User: The target is PsbP-related protein from Psychroserpens algicola, and the binder is a 68-residue minibinder.
Target sequence: MKKIITTFALLIGMTGFAQSDWNQITKNDFTINYPEDWVSSDQKQTPATQFLILADEKSQESDNFRENINLNLENLSGKNISLEAYVKLSLEQITGQIPSAKFLENKAVTINQQEAHSIIWTANFGTGINVKFKQVFLIHKEKAYILTFTSTASDFDDYSSVSDTIINSFKFTN
Starting binder sequence: MSERERRLKRILTALIRRVLRRAKETGDPEEVERAKFIVEIYVSALNNILGNLLSEEEIEELYDEVLS

Here is the predicted structure of the unmutated complex.
């Protein structure tokens, strides 16, 4: 038996598969997964914000921007509003409040067998920084769930694969 | 804080005030709650990406300022 073959297999096992499972946020009504190199913030945001996860900040000093995903809830009890109507209202409010908003995507999607709605839009807030949002809207048991990925417009495509994977891991558990 | 960051903080503050004032002027409590939700979705995300230029306390002070 050659010891070199055994050593080489151990090195392959150590270098090629030193991956870990993604982390999971578990709440009463849902789970969502995120990679180990993202950070879950335990900073208090507001009662509506269920979680905030931040992309790993690279050691570059170009800015303090951290791409992030949050989830916000709105209670819809007694409103009997459809997903389509909720999304229409949300788009009208964005347009009314943020005049620079430009919509790039507006479509129905499916997230883990749930009907959802995806929008992508940009805005300039007079800073010379263009911000790009991807939002996925879901309605479940009279609550609106709004997943929002926020990035600079220039960095959005660098994060879209991982942010889409995070969003697509969202699953209702009740 | 840089001059750019100061200008951005003023823009975020003005955005929060505008959203809340428009809702308050409707006289509809549901529009006020919707406005708070809009602030949380968009302004909090912007604030995070820009290095948290507004503190949680400063945001709460703006709610009290406009909605009192």
The structures and binding effects discussed here are all computed, not measured, and they may be wrong. First, glutamate 30 to tyrosine. Glu30 sits on the binder's helix 2 and only brushes the target's Lys79. If the binder carried this mutation, would its binding to the target get stronger?

Reply: No, binding is predicted to stay about the same, so the template is unchanged. Tyr30 makes only light contact with the target's Glu74, Lys79 and Leu89, while the binder's Glu40 loses its hydrogen bond to the target's Thr46. A larger side chain that still only grazes the surface probably adds little.

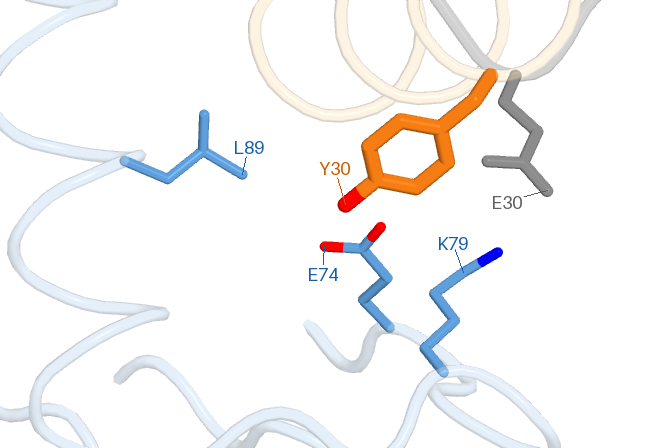
Glutamate 30 to tyrosine, with the old side chain gray, the new one orange and the target's Glu74, Lys79 and Leu89 blue. Throughout, dashed lines are the polar contacts of just the one model drawn; the text counts only contacts that most of the models share.

User: Next is glutamate 31 to valine, also on helix 2, where Glu31 lightly touches the target's Gln93. Could you kindly advise me whether this weakens or strengthens the binder's grip on the target?

Reply: Neither; the predicted grip is essentially unchanged, and the template stays as it was. Val31 touches Gln93 just as lightly. Elsewhere, the binder's Asn48 settles against the target's Leu52, and Glu40 again loses its bond to Thr46. The charge at position 31 probably matters little because the contact is so slight.

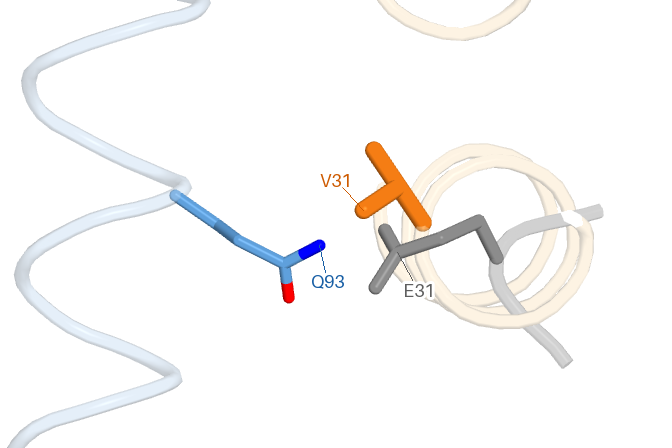
Glutamate 31 to valine, beside the target's Gln93.

User: On helix 1, Arg7 grazes the target's Thr127. Would it be possible for you to tell me how binding shifts, if at all, with the arginine 7 to lysine variant?

Reply: It isn't predicted to shift, and the template is kept. Lys7 has no lasting contact with the target. The binder's Asn47 and Asn52 both gain hydrogen bonds to the target's Gln45, while Glu40 loses the one to Thr46. The positive charge is retained, and the original contact was probably too faint to be missed.

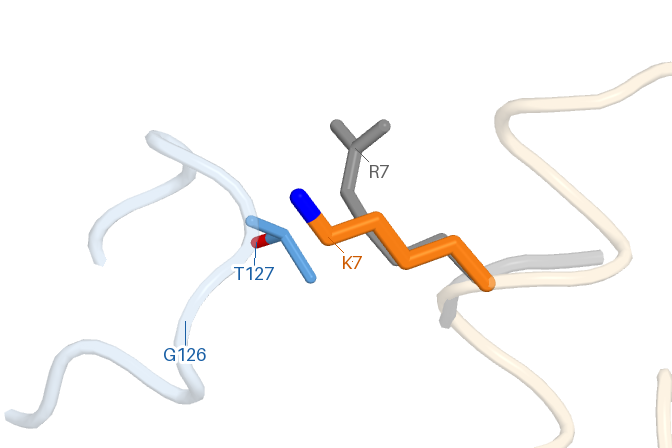
Arginine 7 to lysine, near the target's Gly126 and Thr127.

User: Ser44 on helix 2 has no stable contact with the target. If it isn't too much trouble, could you let me know whether serine 44 to valine is likely to hurt the interaction?

Reply: No, the interaction probably stays the same, so the template doesn't change. Val44 does lie against the target's Gln45, but two hydrogen bonds disappear: Arg22 to the backbone of Gly96, and Glu40 to Thr46. The new contact may simply be offset by those losses.

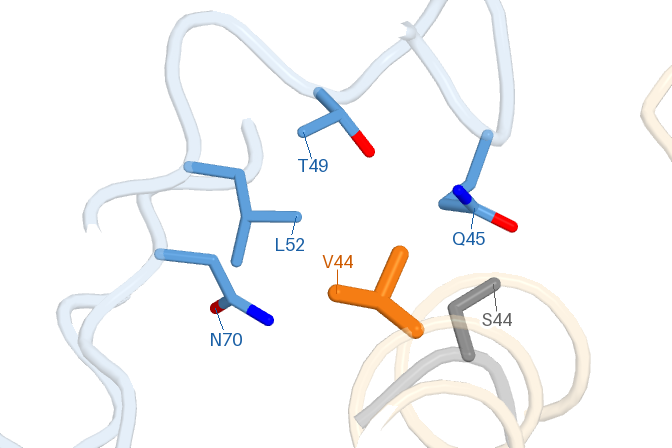
Serine 44 to valine, with the target's Gln45, Thr49, Leu52 and Asn70.

User: Leu46, on the same helix, rests against the target's Phe125. True or false: compared with the template, leucine 46 to valine changes binding very little.

Reply: True, according to the prediction, and the template stands. Val46 still rests against Phe125, though Glu40's bond to Thr46 is missing once more. One greasy side chain replaces another, which probably explains the small effect.

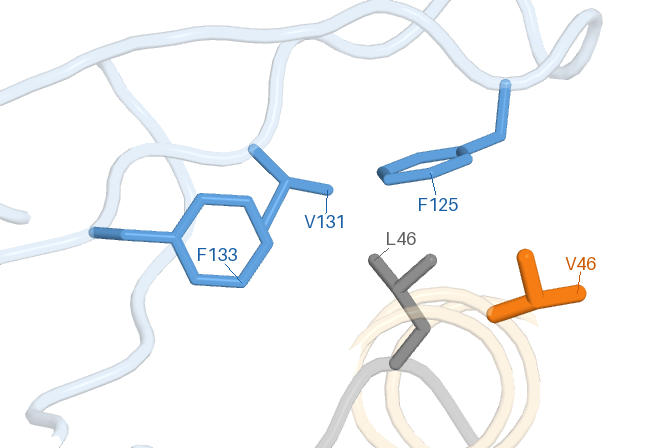
Leucine 46 to valine, facing the target's Phe125, Val131 and Phe133.

User: Now two mutations together: isoleucine 11 to leucine on helix 1, and glutamate 56 to asparagine on helix 3. Ile11 sits against the target's Phe125, and Glu56 against its Lys44. If the binder carried both, would its binding get stronger?

Reply: No, predicted binding stays about the same, and neither mutation is carried forward. Leu11 only skims Phe125 and Gly126, and Asn56 has no stable contact. The binder's Tyr42 also loses its contacts with Trp121 and Gln135, and Arg34 moves off Gln93. The contacts don't explain why so many losses cost so little.

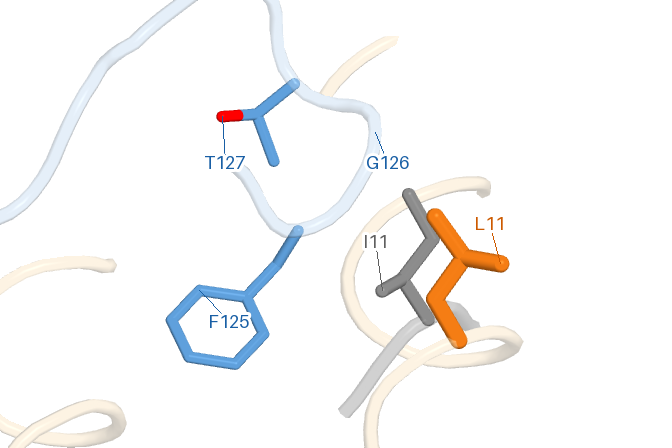
Isoleucine 11 to leucine, near the target's Phe125, Gly126 and Thr127.

User: The next variant combines leucine 8 to tyrosine, arginine 18 to glutamate and valine 19 to alanine on helix 1 with isoleucine 38 to lysine on helix 2. Leu8 touches the target's Thr127, Arg18 skims Gln97 and Ile98, Val19 rests on Gln97, and Ile38 rests on Gln93. Could you kindly advise me whether this set weakens or strengthens the grip?

Reply: Neither; the grip is predicted to be essentially unchanged, and the template remains. Tyr8 keeps Thr127, Lys38 moves to Gln97, and Glu18 and Ala19 hold nothing firmly. The binder also shifts on the target: Arg34 loses its salt bridge with Glu74, while Ile41 gains Trp121 and Tyr42 gains Phe125. Gains and losses may cancel, but the set can't show what each mutation does.

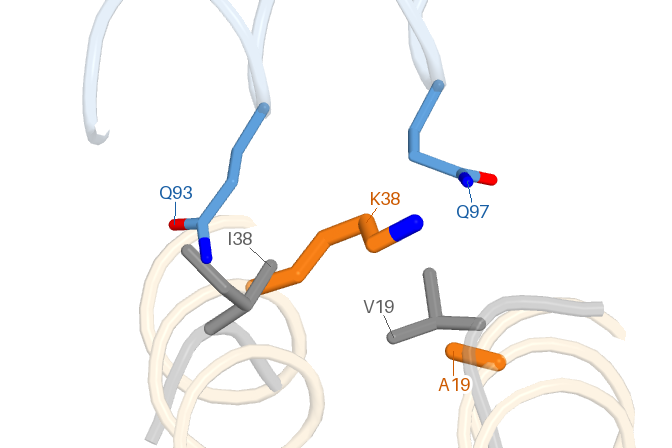
Isoleucine 38 to lysine and valine 19 to alanine, near the target's Gln93 and Gln97.

User: Two central helix 2 residues come next: tyrosine 42 to isoleucine and alanine 45 to arginine. Tyr42 lies against the target's Ile94, Trp121, Phe133 and Gln135, with a hydrogen bond to Gln135, and Ala45 sits on Thr150. Would it be possible for you to tell me how binding shifts, if at all?

Reply: It is predicted to shift downward, so both mutations are dropped. The model no longer places the binder reliably, so no new contacts can be read. Losing an aromatic ring and adding a bulky charge could both hurt among these largely nonpolar neighbors, but the pair doesn't separate them.

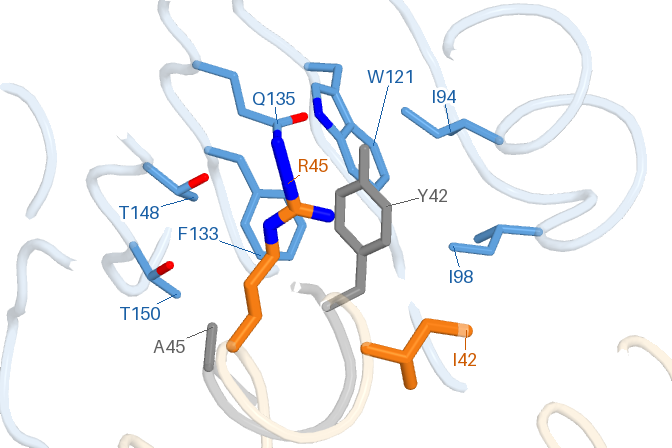
Alanine 45 to arginine and tyrosine 42 to isoleucine, with the target's Ile94, Ile98, Trp121, Phe133, Gln135, Thr148 and Thr150.

User: Then asparagine 48 to alanine on helix 2, with isoleucine 59 to valine on helix 3. Asn48 brushes the target's Leu52 and Asn68, and Ile59 has no stable contact. Is this pair likely to hurt the interaction?

Reply: No, it should actually help, by the prediction, and both mutations join the template. Ala48 lightly touches Leu54, Arg66 and Asn68, Val59 still touches nothing firmly, and the backbone of the binder's Ala45 gains a hydrogen bond to Asn68. The smaller residue at 48 may allow a closer fit, but the credit can't be divided between the two.

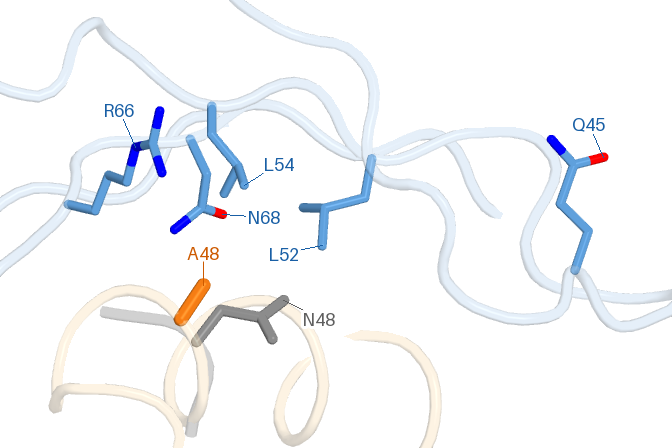
Asparagine 48 to alanine, with the target's Gln45, Leu52, Leu54, Arg66 and Asn68.

User: On this new template, Glu31 has no stable target contact. True or false: glutamate 31 to valine now changes binding very little.

Reply: True, as predicted; the template is unchanged. Val31 has no stable contact either, which probably explains why the swap again makes no clear difference.

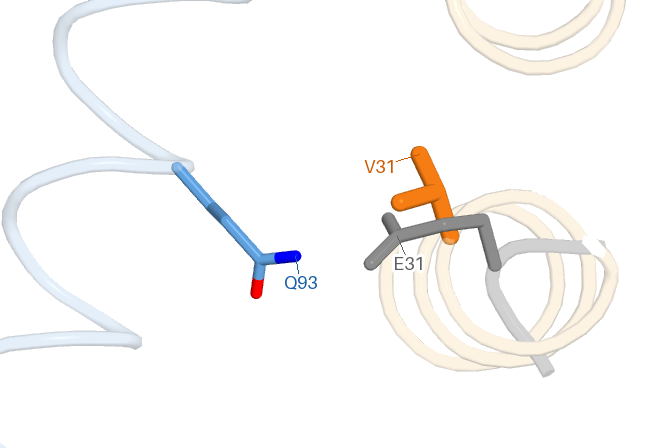
Glutamate 31 to valine on the newer template, near the target's Gln93.

User: Ile49, near the end of helix 2, lies against the target's Phe65, Arg66, Thr150, Ser151 and Thr152. If the binder carried isoleucine 49 to methionine, would its binding get stronger?

Reply: Yes, it is predicted to get much stronger, and Met49 enters the template. It keeps all those contacts and adds Val131, along with a backbone-to-backbone hydrogen bond with Arg66. The binder's Asn52 also gains a hydrogen bond to Gln43. Methionine's long, flexible, nonpolar side chain probably suits this surface.

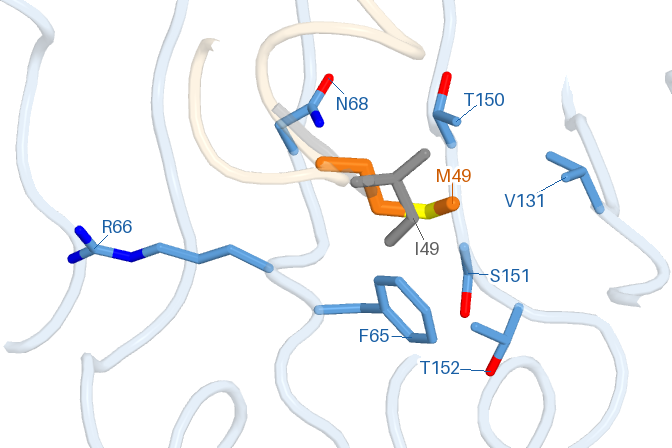
Isoleucine 49 to methionine, among the target's Phe65, Arg66, Asn68, Val131, Thr150, Ser151 and Thr152.

User: Back on helix 1, Arg7 still only grazes Thr127. Could you kindly advise me whether arginine 7 to asparagine weakens or strengthens the grip?

Reply: Neither; the predicted grip is essentially unchanged, and the template stays. Asn7 has no stable contact, and the binder's Ile11 moves off Gly126. Removing the positive charge makes no clear difference, probably because Arg7 was doing little at the interface.

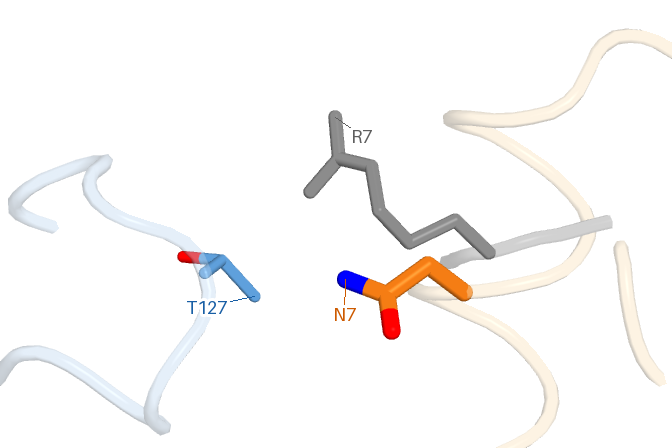
Arginine 7 to asparagine, near the target's Thr127.

User: Now four together: isoleucine 41 to serine, alanine 48 to tyrosine and methionine 49 to tryptophan on helix 2, plus asparagine 52 to glutamine in the following loop. Ile41 rests on the target's Asn72, Ala48 on Leu52, and Met49 on the surface just described, while Asn52 bonds to Gln43. How does binding shift, if at all?

Reply: It is predicted to shift sharply downward, and all four are rejected. Ser41 bonds to Asn72, Tyr48 bonds to the target's Ser41 and touches Leu52 and Leu54, and Trp49 meets Phe65, Thr127, Ile129 and Val131. Gln52 holds nothing firmly. The binder shifts, and Tyr42 loses Ile94 and Trp121. Two much bulkier side chains may force that movement, but no single mutation can be blamed.

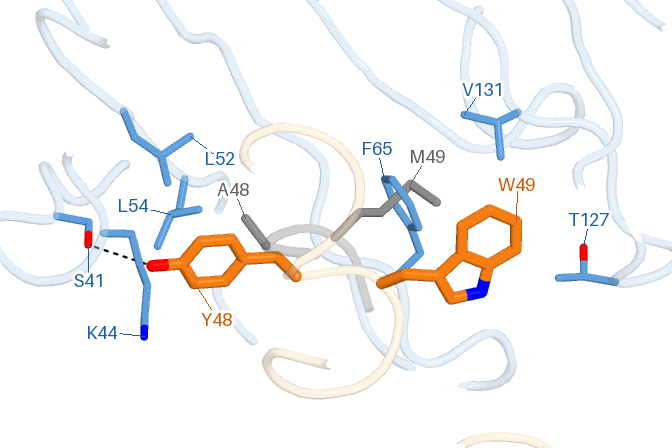
Methionine 49 to tryptophan and alanine 48 to tyrosine, with the target's Ser41, Lys44, Leu52, Leu54, Phe65, Thr127 and Val131.

User: Glu40 on helix 2 touches the target's Thr46 and hydrogen-bonds to it. Is glutamate 40 to methionine likely to hurt the interaction?

Reply: No, it should actually help, by the prediction, so Met40 joins the template. It gives up Thr46 and rests on Asn72 as the binder shifts. Arg22 gains a hydrogen bond to Gln97 and Glu31 one to Gln93, though Ile11 and Leu15 lose contacts and Glu33 comes near the like-charged Glu74. A nonpolar side chain probably suits this spot better than a charged one.

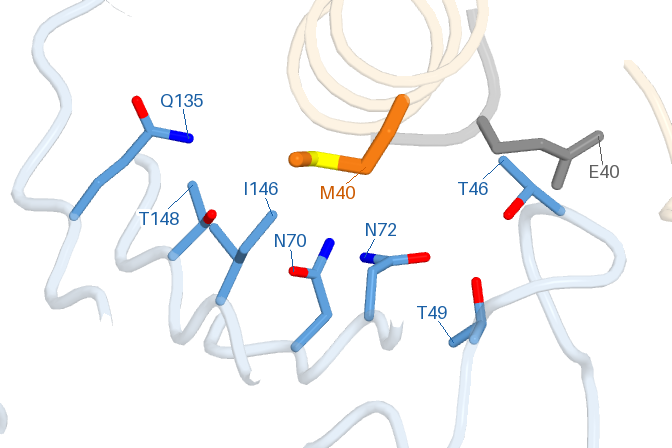
Glutamate 40 to methionine, with the target's Thr46, Thr49, Asn70, Asn72, Gln135, Ile146 and Thr148.

User: The next variant carries glutamate 5 to arginine on helix 1, glutamate 31 to methionine and leucine 46 to phenylalanine on helix 2, and asparagine 52 to glutamate in the loop. Glu5 touches nothing firmly, Glu31 bonds to Gln93, Leu46 meets Phe125 and Thr127, and Asn52 touches and bonds to Gln43. True or false: this changes binding very little.

Reply: False; binding is predicted to improve, and all four are carried forward. Arg5 still has no stable contact, and Met31 only skims Gln93. Phe46 keeps both of its neighbors, while Glu52 keeps Gln43 without the bond. The backbone of the binder's Glu56 gains a hydrogen bond to that of Lys44. An aromatic ring beside Phe125 may help, but the gain belongs to the set.

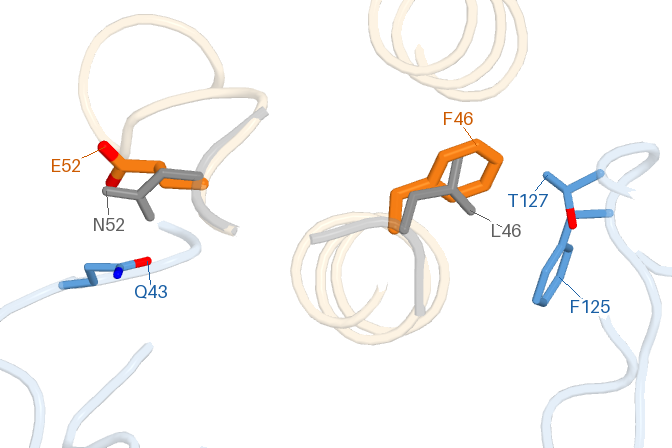
Leucine 46 to phenylalanine and asparagine 52 to glutamate, near the target's Gln43, Phe125 and Thr127.

User: Two helix 2 aromatics change next: phenylalanine 37 to methionine and phenylalanine 46 to tyrosine. Phe37 lies against the target's Ser90, Ile94, Phe137 and Ile146, and Phe46 against Phe125 and Thr127. If the binder carried both, would its binding get stronger?

Reply: No, it is predicted to weaken instead, and the template stays. Met37 and Tyr46 keep their predecessors' neighbors, and Tyr46 even bonds to the backbone of Phe125. Leu8 loses Thr127 and Val43 loses Thr46, but the contacts don't clearly explain the decline. Nor does the pair show which mutation is responsible.

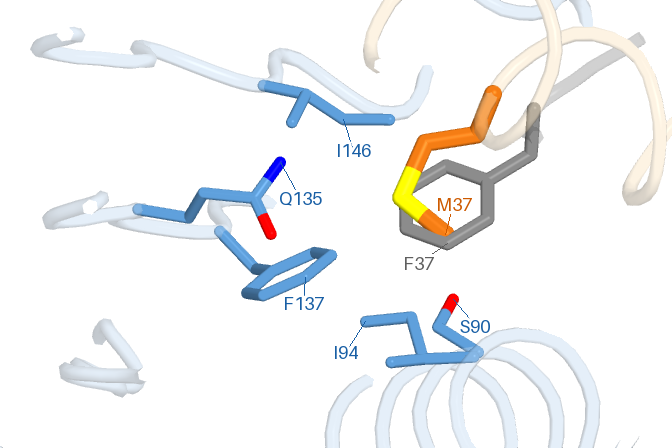
Phenylalanine 37 to methionine, with the target's Ser90, Ile94, Gln135, Phe137 and Ile146.

User: Ala35 on helix 2 just reaches the target's Gln93. Could you kindly advise me whether alanine 35 to glycine weakens or strengthens the grip?

Reply: Neither; the predicted grip is essentially unchanged, so Ala35 stays. Gly35 has no stable contact. The binder's Arg4 gains a salt bridge with the target's Asp63, while Ile38 loses Ile98. So little side chain is removed that a small effect is unsurprising.

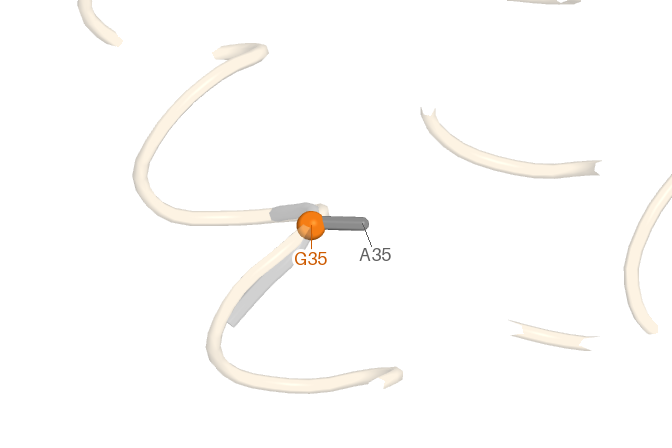
Alanine 35 to glycine, with no target residue close enough to be drawn.

User: Finally, Val43 on helix 2 rests against the target's Gln45 and Thr46. How does binding shift, if at all, with the valine 43 to asparagine variant?

Reply: It is predicted to shift downward, and the template keeps Val43. Asn43 bonds to the backbone of Gln45 but loses Thr46, which the binder's Glu56 also leaves. The added hydrogen bond probably doesn't make up for the lost nonpolar contact.

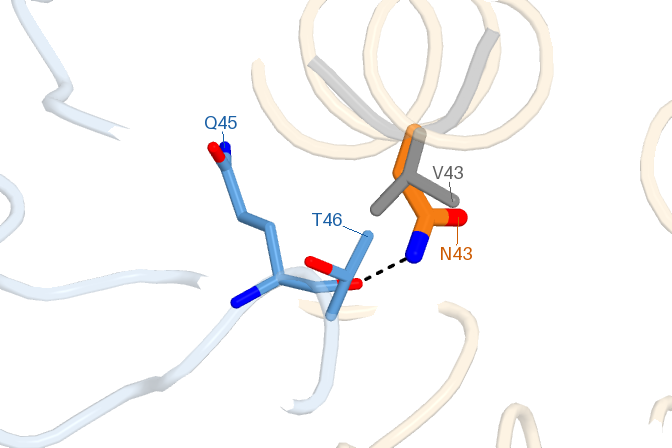
Valine 43 to asparagine, near the target's Gln45 and Thr46.

User: Which design is best overall, and what does this target want from a binder?

Reply: The best is the template that already carries arginine 5, methionine 31, methionine 40, phenylalanine 46, alanine 48, methionine 49, glutamate 52 and valine 59. It is predicted to bind far better than the starting design.
Final binder sequence: MSERRRRLKRILTALIRRVLRRAKETGDPEMVERAKFIVMIYVSAFNAMLGELLSEEEVEELYDEVLS

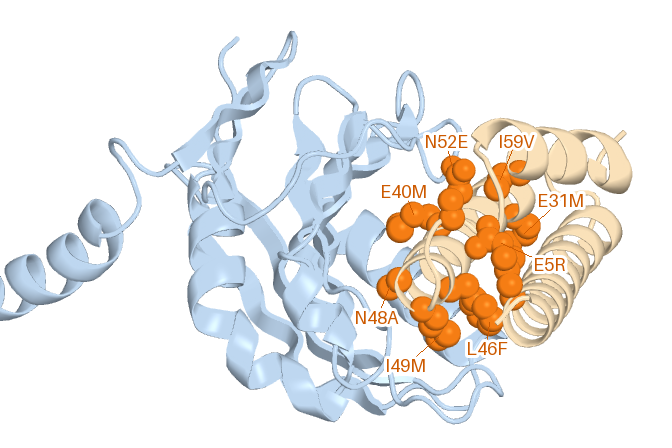
The whole final complex, with the target pale blue, the binder pale orange and the side chains that differ from the start as orange spheres.

Helix 2 carries most of the modelled interface, and the predictions favor nonpolar side chains along it. The clearest lessons come from single mutations: methionine at 49 beats isoleucine by a wide margin, methionine at 40 beats glutamate, and valine at 43 beats asparagine. At 40 and 43, a hydrogen bond doesn't make a polar side chain the better choice.

Other preferences are less certain because mutations came together. Keeping Phe37, Ile41, Tyr42 and Ala45 is the safer choice, since each was replaced only in variants predicted to bind worse. At 46, leucine and valine look equivalent; phenylalanine appears in an improved set and tyrosine in a weakened pair. Alanine at 48 also comes from an improved pair, while tyrosine there belongs to the sharply weakened set that put tryptophan at 49.

Positions 7, 30, 31 and 35 tolerate the single changes tried, so they offer little leverage. Arg34 forms a salt bridge with the target's Glu74 in the final model, but no variant tests it directly. The predictions therefore favor a nonpolar helix 2 with methionine at 40 and 49, and advise caution about polar replacements at its contact points, a charge at 45, or several bulky changes at once.